# Nanobody design against protein regulator of cytokinesis 1

The starting design was a 121-residue nanobody that sat against a largely helical surface of protein regulator of cytokinesis 1 from Sciurus carolinensis, possibly a single domain of that protein. Every effect reported here rests on a computer's assessment of a modelled interface, and neither structures nor outcomes were measured.

Target sequence: MKKVIEAIRVELARYWNQCFYSQEQRQVFAPYYAEDYTENLLQLHDAEIVWLRNYYEVHKELFEGVQKWEESWRLFLEFERKASDPSRFTNQGGNLLKEEKQ

Starting binder: QVQLVETGGGSVQAGDSLTLSCAASERLSDDAYLGWYRQVPGKEREPVAALRSADGVTNYADSVEGRFTISRDNAKNTMYLRMSSLKPEDTAVYYCAALDQTLDRIPSAYWGQGTQVTVSS

Modelled complex:
């Protein structure tokens, strides 16, 4: 039962990302954080993933459009940031190493 | 709960301009994602233009780049799609859409009912 609930949790997180859930919105499904792996907990998770998959599918064109635009904006901003930050090429010591570990 | 209503569709000639409006029944959040999609019969809706409310950044499908402009008027809760140099290939049902993050338990996706745009050669 624990393995199945944990597999559903992985799928929930994937769909939450695809539907642009905030951290506050993810916390609304409180059973996600429960550690009592009961049949009732499994039923709650199964109901939630069934609902969330359908929500994604009903609005798939919108979510995919937003994802496409966000990816384009992210790549453009990353290019602009890299072009304006020459310190990335100078290989600065400890502070740069800490940032790279993140 | 929010309703989106498109207006401004119609029949025009190739080369004409047309502006679509999308009125929201309630104020959307300052970080809402706004967009226009279009659908040719038998195909899925495709994204045409998008506006990220938080910073005002826009993006467009390659096929409309330079011809279409998305904008908004927050005082009227209305967004617009100004279409210029229209082509027969732009003939479609146009839908406005919004993804609103703030105040809801889940991200809220809204669609308008669509407005027909027909461009004759």
């Amino acid at each position: 039962m624990k393995k199945v609930i944990e597999a559903i949790r992985v799928e929930l997180a994937r769909y939450w990302n695809q539907c642009f859930y905030s951290q506050e919105q993810r916390q609304v499904f409180a059973p996600y954080y429960a550690e009592d792996y009961t049949e009732n907990l499994l039923q709650l998770h199964d109901a939630e993933i069934v609902w969330l998959r359908n929500y994604y599918e009903v609005h798939k064109e919108l979510f995919e459009g937003v994802q496409k635009w966000e990816e384009s904006w992210r790549l453009f901003l990353e290019f602009e940031r890299k072009a304006s930050d020459p310190s990335r090429f100078t290989n600065q010591g400890g502070n740069l190493l800490k940032e790279e570990k993140q | 709960q929010v309703q989106l209503v498109e207006t401004g569709g119609g029949s025009v000639q190739a080369g004409d301009s047309l502006t679509l409006s999308c009125a929201a029944s309630e104020r959307l959040s300052d970080d809402a994602y706004l967009g226009w999609y279009r659908q040719v019969p038998g195909k899925e809706r495709e994204p045409v233009a998008a506006l990220r409310s938080a910073d005002g950044v826009t993006n467009y499908a390659d096929s409309v780049e330079g011809r279409f402009t998305i904008s908004r008027d927050n005082a009227k809760n209305t967004m617009y799609l100004r279409m210029s140099s229209l082509k027969p290939e732009d003939t479609a049902v146009y839908y406005c859409a919004a993804l609103d993050q703030t105040l809801d338990r889940i991200p809220s996706a809204y669609w308008g009912q669509g407005t027909q745009v027909t461009v004759s050669s």

Numbering is sequential along each chain and follows no antibody scheme. The binder's CDR3 lay across target Phe20, Tyr21, Gln25 and Tyr55, its framework covered target Glu61 and Leu62, and CDR1 and CDR2 met the helix carrying target Trp69 and Trp73. All mutations were in the binder, each round starting from the baseline, the best design so far.

Round 1. For the binder carrying Pro107Gln, predicted association was disfavored relative to the baseline. The CDR3 proline had rested on target Tyr21 and Gln25, with its backbone hydrogen-bonded to target Tyr55. Glutamine only leaned on Tyr55, and neighboring contacts rearranged, suggesting that the rigid ring had helped shape the loop.

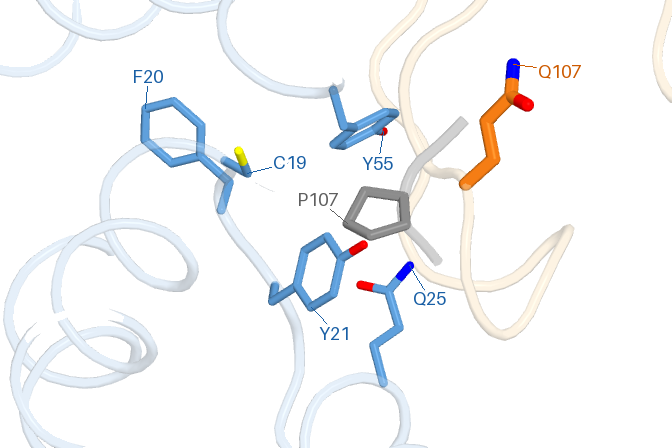
Pro107Gln near target Tyr21, Gln25 and Tyr55, with the old side chain gray, the new one orange and target residues blue. Dashes in these pictures mark polar contacts in a single prediction; the discussion ignores those that don't recur across predictions.

Round 2. With Tyr33Ser, the model predicted looser binding. The CDR1 tyrosine had covered target Val66, Glu70 and Trp73, whereas serine only grazed Val66, probably being too short to span the gap. Binder Arg52 also lost its salt bridge to target Glu70.

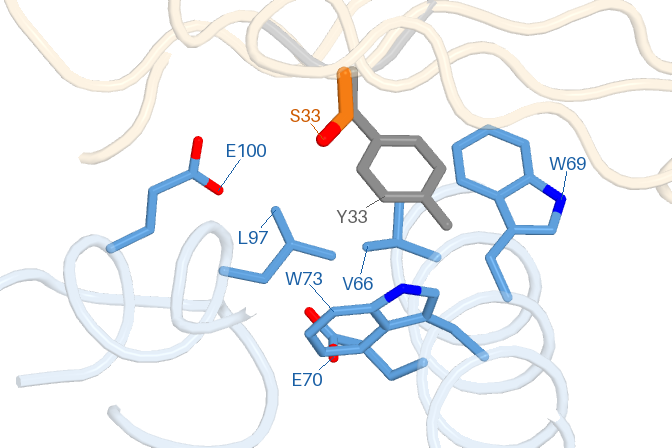
Tyr33Ser beside target Val66, Glu70 and Trp73.

Round 3. Tyr33Gln+Thr58Arg+Asp104Ser+Pro107Leu came out far behind the baseline in the prediction. It could not be placed reliably on the target. The loss of the tyrosine and proline rings, each costly to replace earlier, may have contributed, but no mutation was isolated.

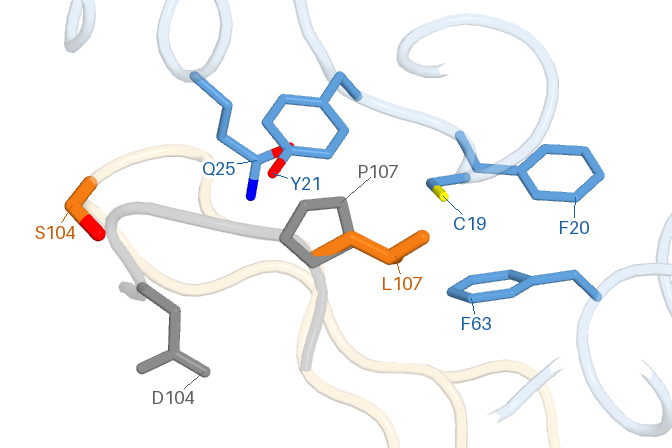
Pro107Leu and Asp104Ser overlaid on the earlier pose, near target Tyr21 and Gln25.

Round 4. The binder with Val57Trp+Leu99Tyr was expected to bind far less avidly than the baseline. Val57 in CDR2 had touched target Trp73, and Leu99 in CDR3 had nestled among target Phe20, Phe63 and Val66. No dependable pose emerged, and either larger ring might have crowded its site.

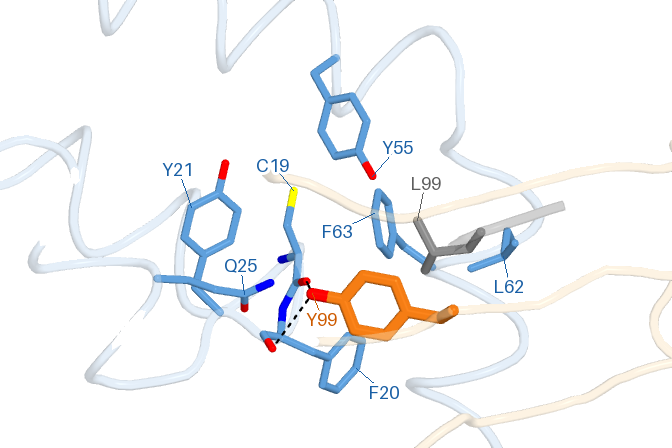
Leu99Tyr near target Phe20, Leu62 and Phe63.

Round 5. Leu99Ala gave a much worse predicted binder. Its position on the target became uncertain. A methyl group presumably could not fill the hydrophobic hollow that leucine had occupied, which marked this position as a likely anchor.

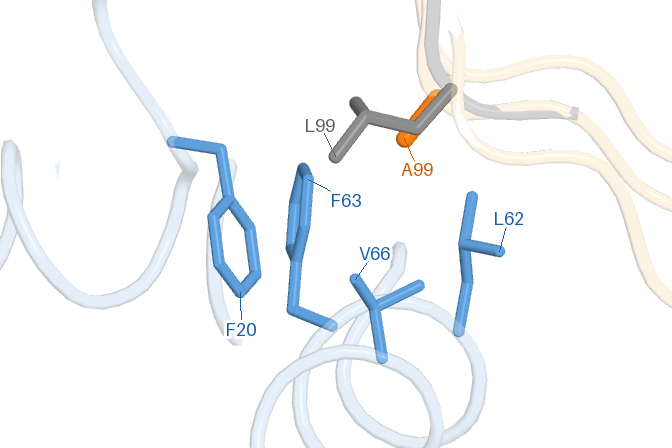
Leu99Ala among target Phe20, Leu62, Phe63 and Val66.

Round 6. The Tyr110Lys variant was predicted to bind worse. Both side chains at this CDR3 position merely brushed target Leu62, so the contacts did not explain the decline.

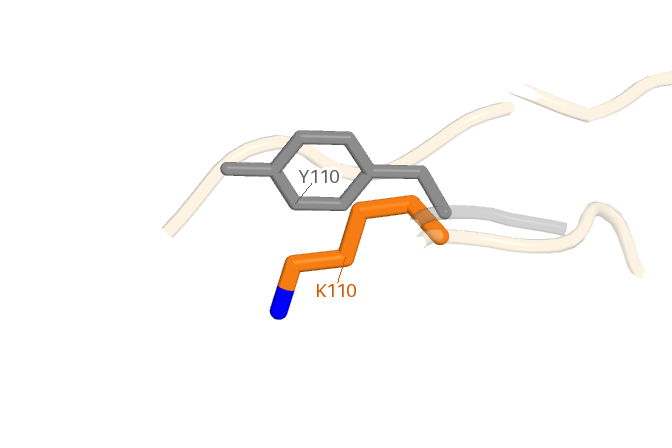
Tyr110Lys, with no target residue close enough to be drawn.

Round 7. For the binder carrying Ala50Ile+Thr58Val, computed association was favored over the baseline. In CDR2, Ile50 kept alanine's contact with target Trp69, added a backbone hydrogen bond to it and reached target Gly65. Val58 remained peripheral. The pose shifted, and binder Arg52 traded its salt bridge with target Glu70 for packing against Trp69. Fuller nonpolar cover of that ring plausibly helped, though neither mutation was tried alone. The pair entered the baseline.

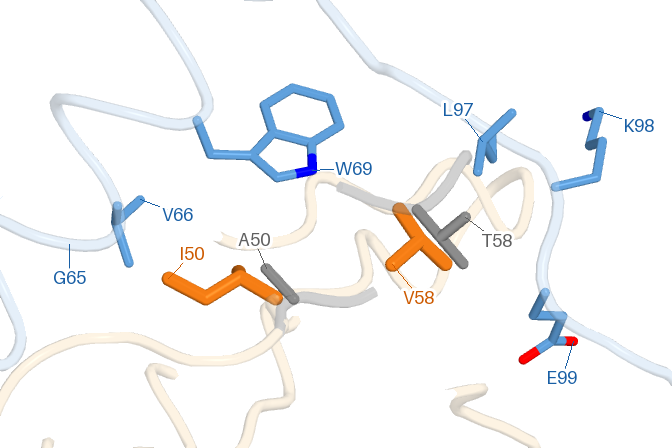
Ala50Ile+Thr58Val near target Gly65, Trp69 and Leu97, with the old binder overlaid on the new pose.

Round 8. With Tyr33Asn+Val58Thr, the model predicted much looser binding. Tyr33 had by then been lying against target Val66, Trp69 and Glu70 and hydrogen-bonding to the last. The variant had no reliable pose. Asparagine's shorter reach was a likelier cause than the return of threonine at a marginal site.

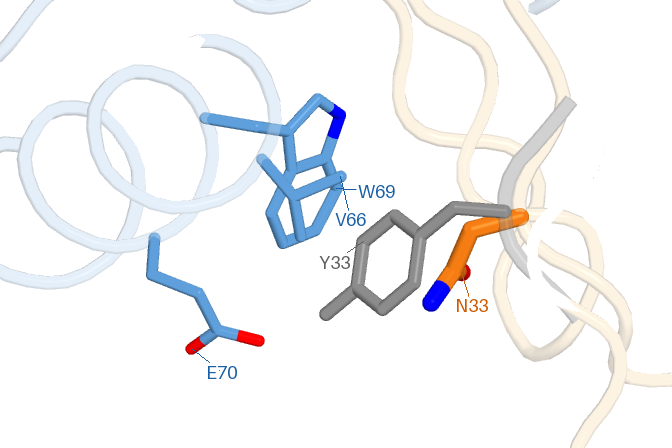
Tyr33Asn overlaid on the earlier pose, beside target Val66, Trp69 and Glu70.

Round 9. Ala97Arg+Asp104Asn fell far behind the baseline in the calculation. In CDR3, Ala97 had sat just within reach of target Leu62, and the backbone of Asp104 had bonded to target Gln25. The complex could not be modelled convincingly, perhaps because a long, charged arginine fitted poorly beside that leucine.

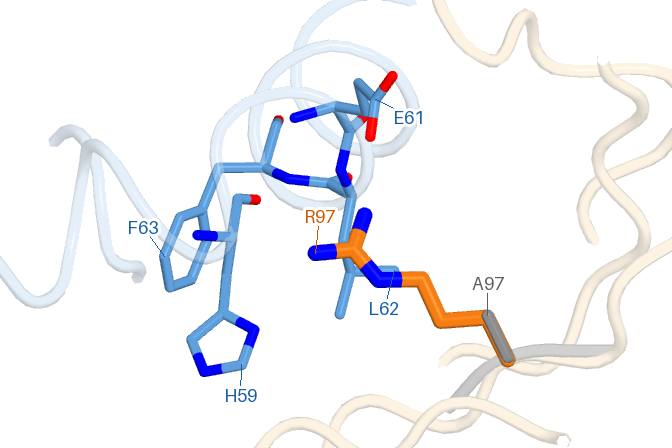
Ala97Arg overlaid on the earlier pose, near target His59, Glu61 and Leu62.

Round 10. The binder with Tyr33Asp+Gly56Arg was expected to bind much less avidly than the baseline. No trustworthy pose was found. Gly56 in CDR2 had made no lasting contact, while aspartate would have replaced the tyrosine ring with a negative charge near target Glu70, a possible source of repulsion.

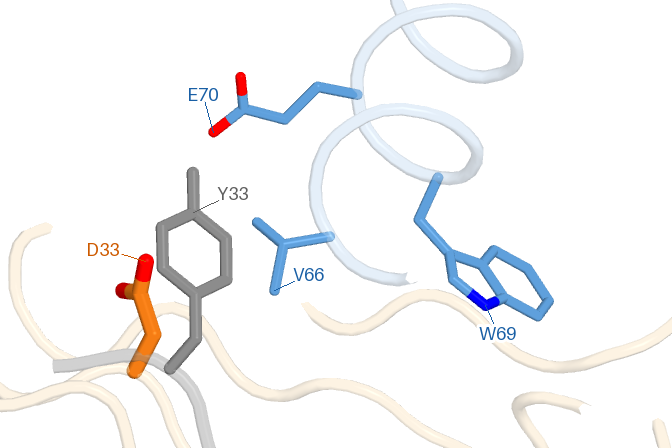
Tyr33Asp beside target Val66, Trp69 and Glu70.

Round 11. Tyr33Gly+Ile106Gly+Ser108Pro+Tyr110Asp gave a far worse predicted binder. The mutations stripped away both Tyr33 and the CDR3 isoleucine that had pressed on target Tyr21, Trp51 and Tyr55. With no settled pose, their separate effects remained unknown.

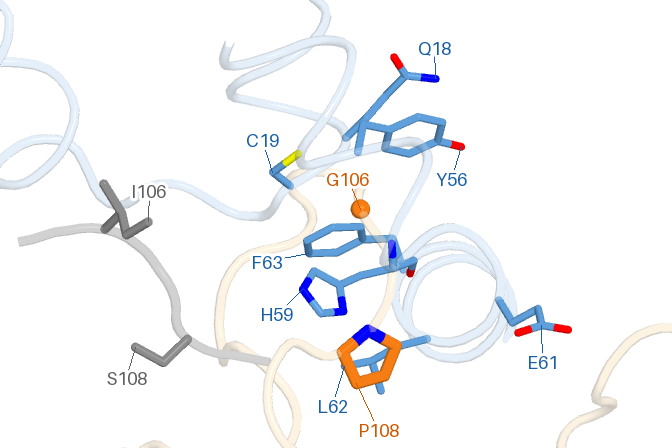
Ile106Gly and Ser108Pro overlaid on the earlier pose, near target Tyr56, His59 and Leu62.

Round 12. The Val57Phe variant was predicted to bind better. Phenylalanine retained valine's backbone hydrogen bond to target Trp69 and its packing with Trp69 and Trp73, and extended to target Ser72 and Phe76. The ring appeared to suit this aromatic stretch of helix, and it was carried forward.

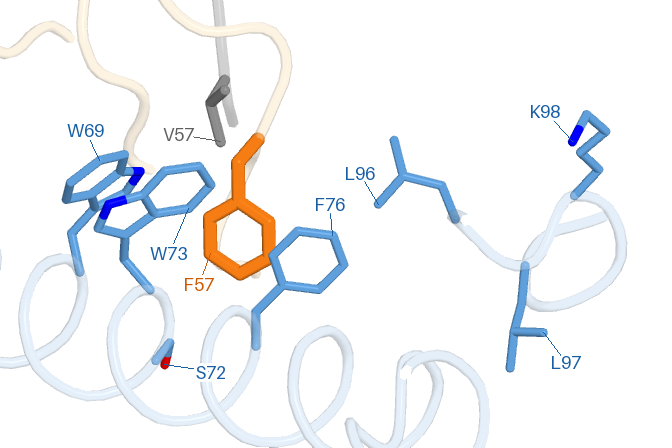
Val57Phe against target Trp69, Ser72, Trp73 and Phe76.

Round 13. For the binder carrying Arg105Thr, predicted association was on par with the baseline. Both residues rested on target Val28, so this CDR3 contact apparently needed neither length nor charge. Arginine stayed.

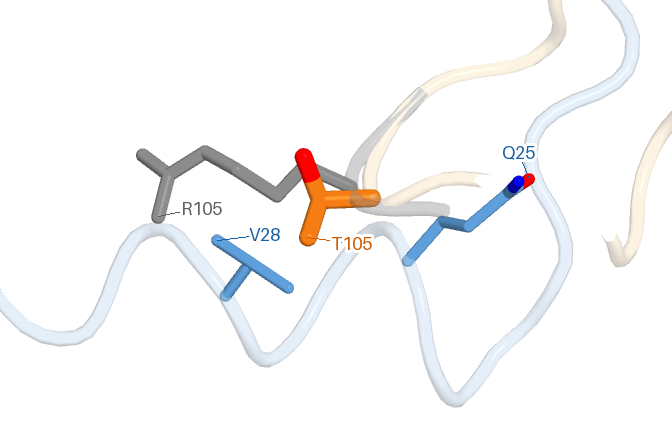
Arg105Thr near target Gln25 and Val28.

Round 14. With Ala54Arg+Gln101Leu, the model predicted essentially steady binding. CDR2 position 54 stayed clear of the target. In CDR3, Gln101 had hydrogen-bonded to the backbone of target Phe20, whereas leucine packed against that residue and bonded through its own backbone to target Gln25. The exchange seemed even, and the pair was not adopted in this round.

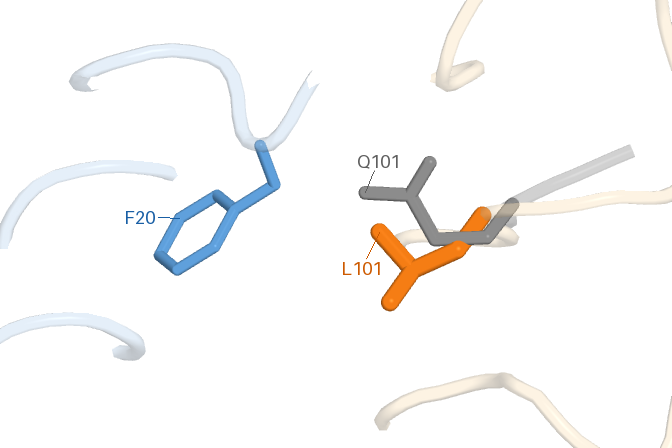
Gln101Leu beside target Phe20, with the old binder overlaid on the new pose.

Round 15. Tyr33Ile+Ile50Leu+Leu51Tyr+Ala109Gly came out far behind the baseline in the prediction. The pose moved, and Ile33 held only target Val66, giving up the tyrosine's contacts with Trp69 and Glu70. Leu50 still met target Trp69, Tyr51 made no lasting contact, and Gly109 only skimmed target His59, where alanine had packed. Several small losses may have added up.

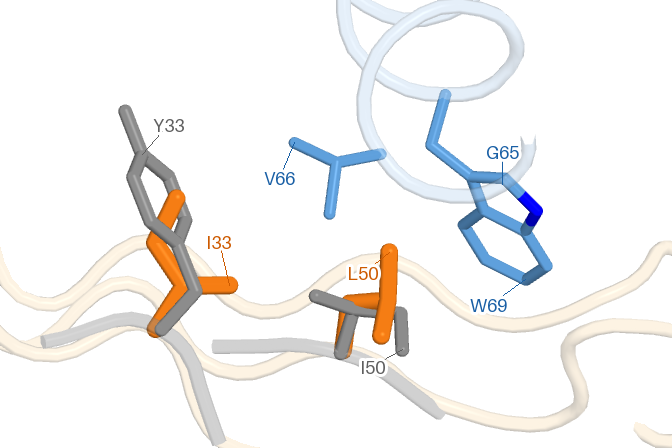
Ile50Leu and Tyr33Ile near target Gly65, Val66 and Trp69, with the old binder overlaid on the new pose.

Round 16. The binder with Ala54Arg+Phe57Val+Gln101Leu+Leu103Gly was expected to bind more avidly than the baseline. Val57 gave up target Ser72 and Phe76 but touched target Leu97, and binder Gly56 and Val58 formed backbone-to-backbone hydrogen bonds with target Glu100 and Lys98, respectively. In CDR3, the backbones of Leu101 and Gly103 bonded to target Gln25, where Leu103 had made no lasting contact. Arg54 still had no partner. The new backbone pairing may have outweighed the lost ring, but no single mutation could be credited. All four were kept.

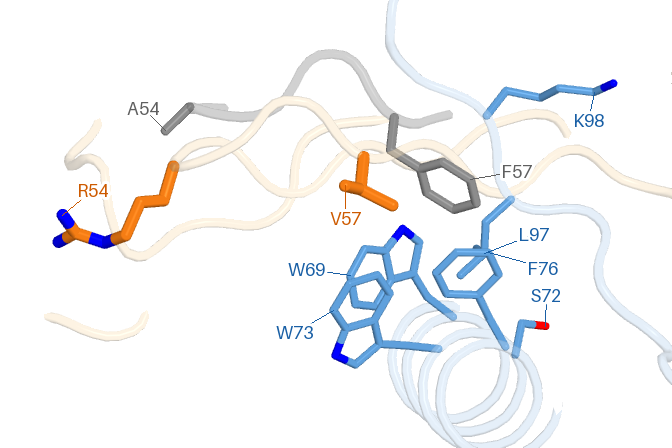
Phe57Val and Ala54Arg, shown with target Trp69, Trp73, Phe76 and Leu97.

Round 17. Leu101Tyr+Gly103Thr gave no real change in predicted binding. Tyrosine hydrogen-bonded to the backbone of target Phe20 and lay against target Ser22 and Gln25. Threonine preserved the backbone bond to Gln25, so glycine did not seem essential. The baseline stood.

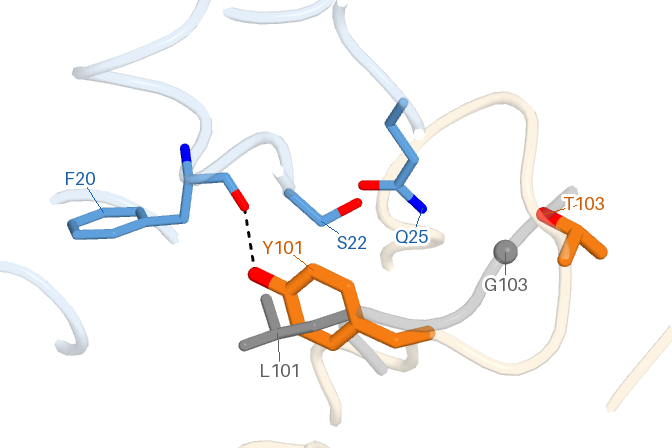
Leu101Tyr+Gly103Thr near target Phe20, Ser22 and Gln25.

Round 18. The Arg52Ile+Gly103Glu variant was predicted to bind worse. Isoleucine packed against target Trp69 as arginine had, but binder positions 101 and 103 both lost their backbone bonds to target Gln25. That pointed toward the glutamate, although isoleucine also could not reproduce any attraction between arginine's charge and the ring.

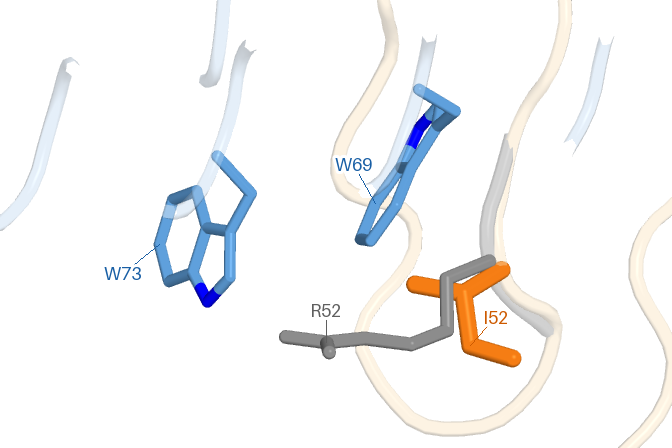
Arg52Ile near target Trp69 and Trp73.

Round 19. For the binder carrying Val57Ile, computed association was level with the baseline. Isoleucine maintained the contacts with target Trp69 and Trp73 but lost target Leu97. The extra carbon brought no evident benefit, and valine stayed.

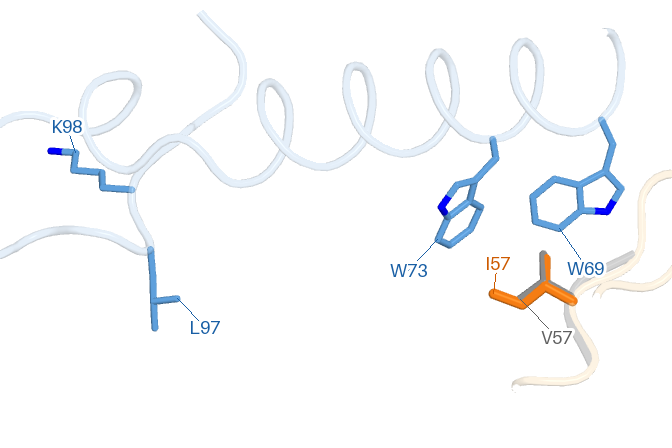
Val57Ile near target Trp69, Trp73 and Leu97.

The best design overall came from round 16 and carried Ala50Ile+Ala54Arg+Thr58Val+Gln101Leu+Leu103Gly. It was predicted to bind far better than the start, with a confidently modelled interface.

Final binder: QVQLVETGGGSVQAGDSLTLSCAASERLSDDAYLGWYRQVPGKEREPVAILRSRDGVVNYADSVEGRFTISRDNAKNTMYLRMSSLKPEDTAVYYCAALDLTGDRIPSAYWGQGTQVTVSS

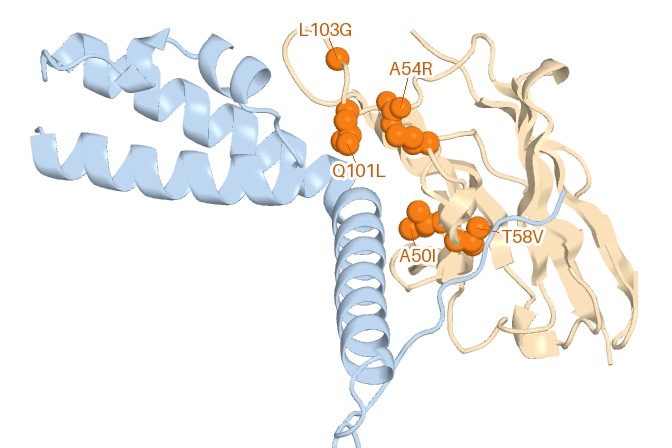
The whole final complex, with the target pale blue, the binder pale orange and side chains that differ from the start as orange spheres.

The predictions favored a binder with leucine at 99, filling the hollow of target Phe20, Leu62, Phe63 and Val66, and tyrosine at 33, spanning target Val66, Trp69 and Glu70. They also favored nonpolar cover of target Trp69 from binder Ile50 and from position 57, where phenylalanine helped in one setting and valine or isoleucine served once the CDR2 backbone paired with target Lys98 and Glu100. Binder Pro107 and its neighbor Ile106 suited the aromatic patch around target Tyr21 and Tyr55, while the unmutated framework residues Tyr37, Arg45 and Trp111 held target Glu61 and Leu62. Binder positions 54, 101 and 105 tolerated varied side chains, and glycine or threonine at 103 allowed a backbone bond to target Gln25. The predictions argued against shrinking Leu99 or replacing Tyr33, Pro107 or Tyr110, and, less certainly because other mutations came with them, against arginine at 97, tyrosine at 99 and glutamate at 103.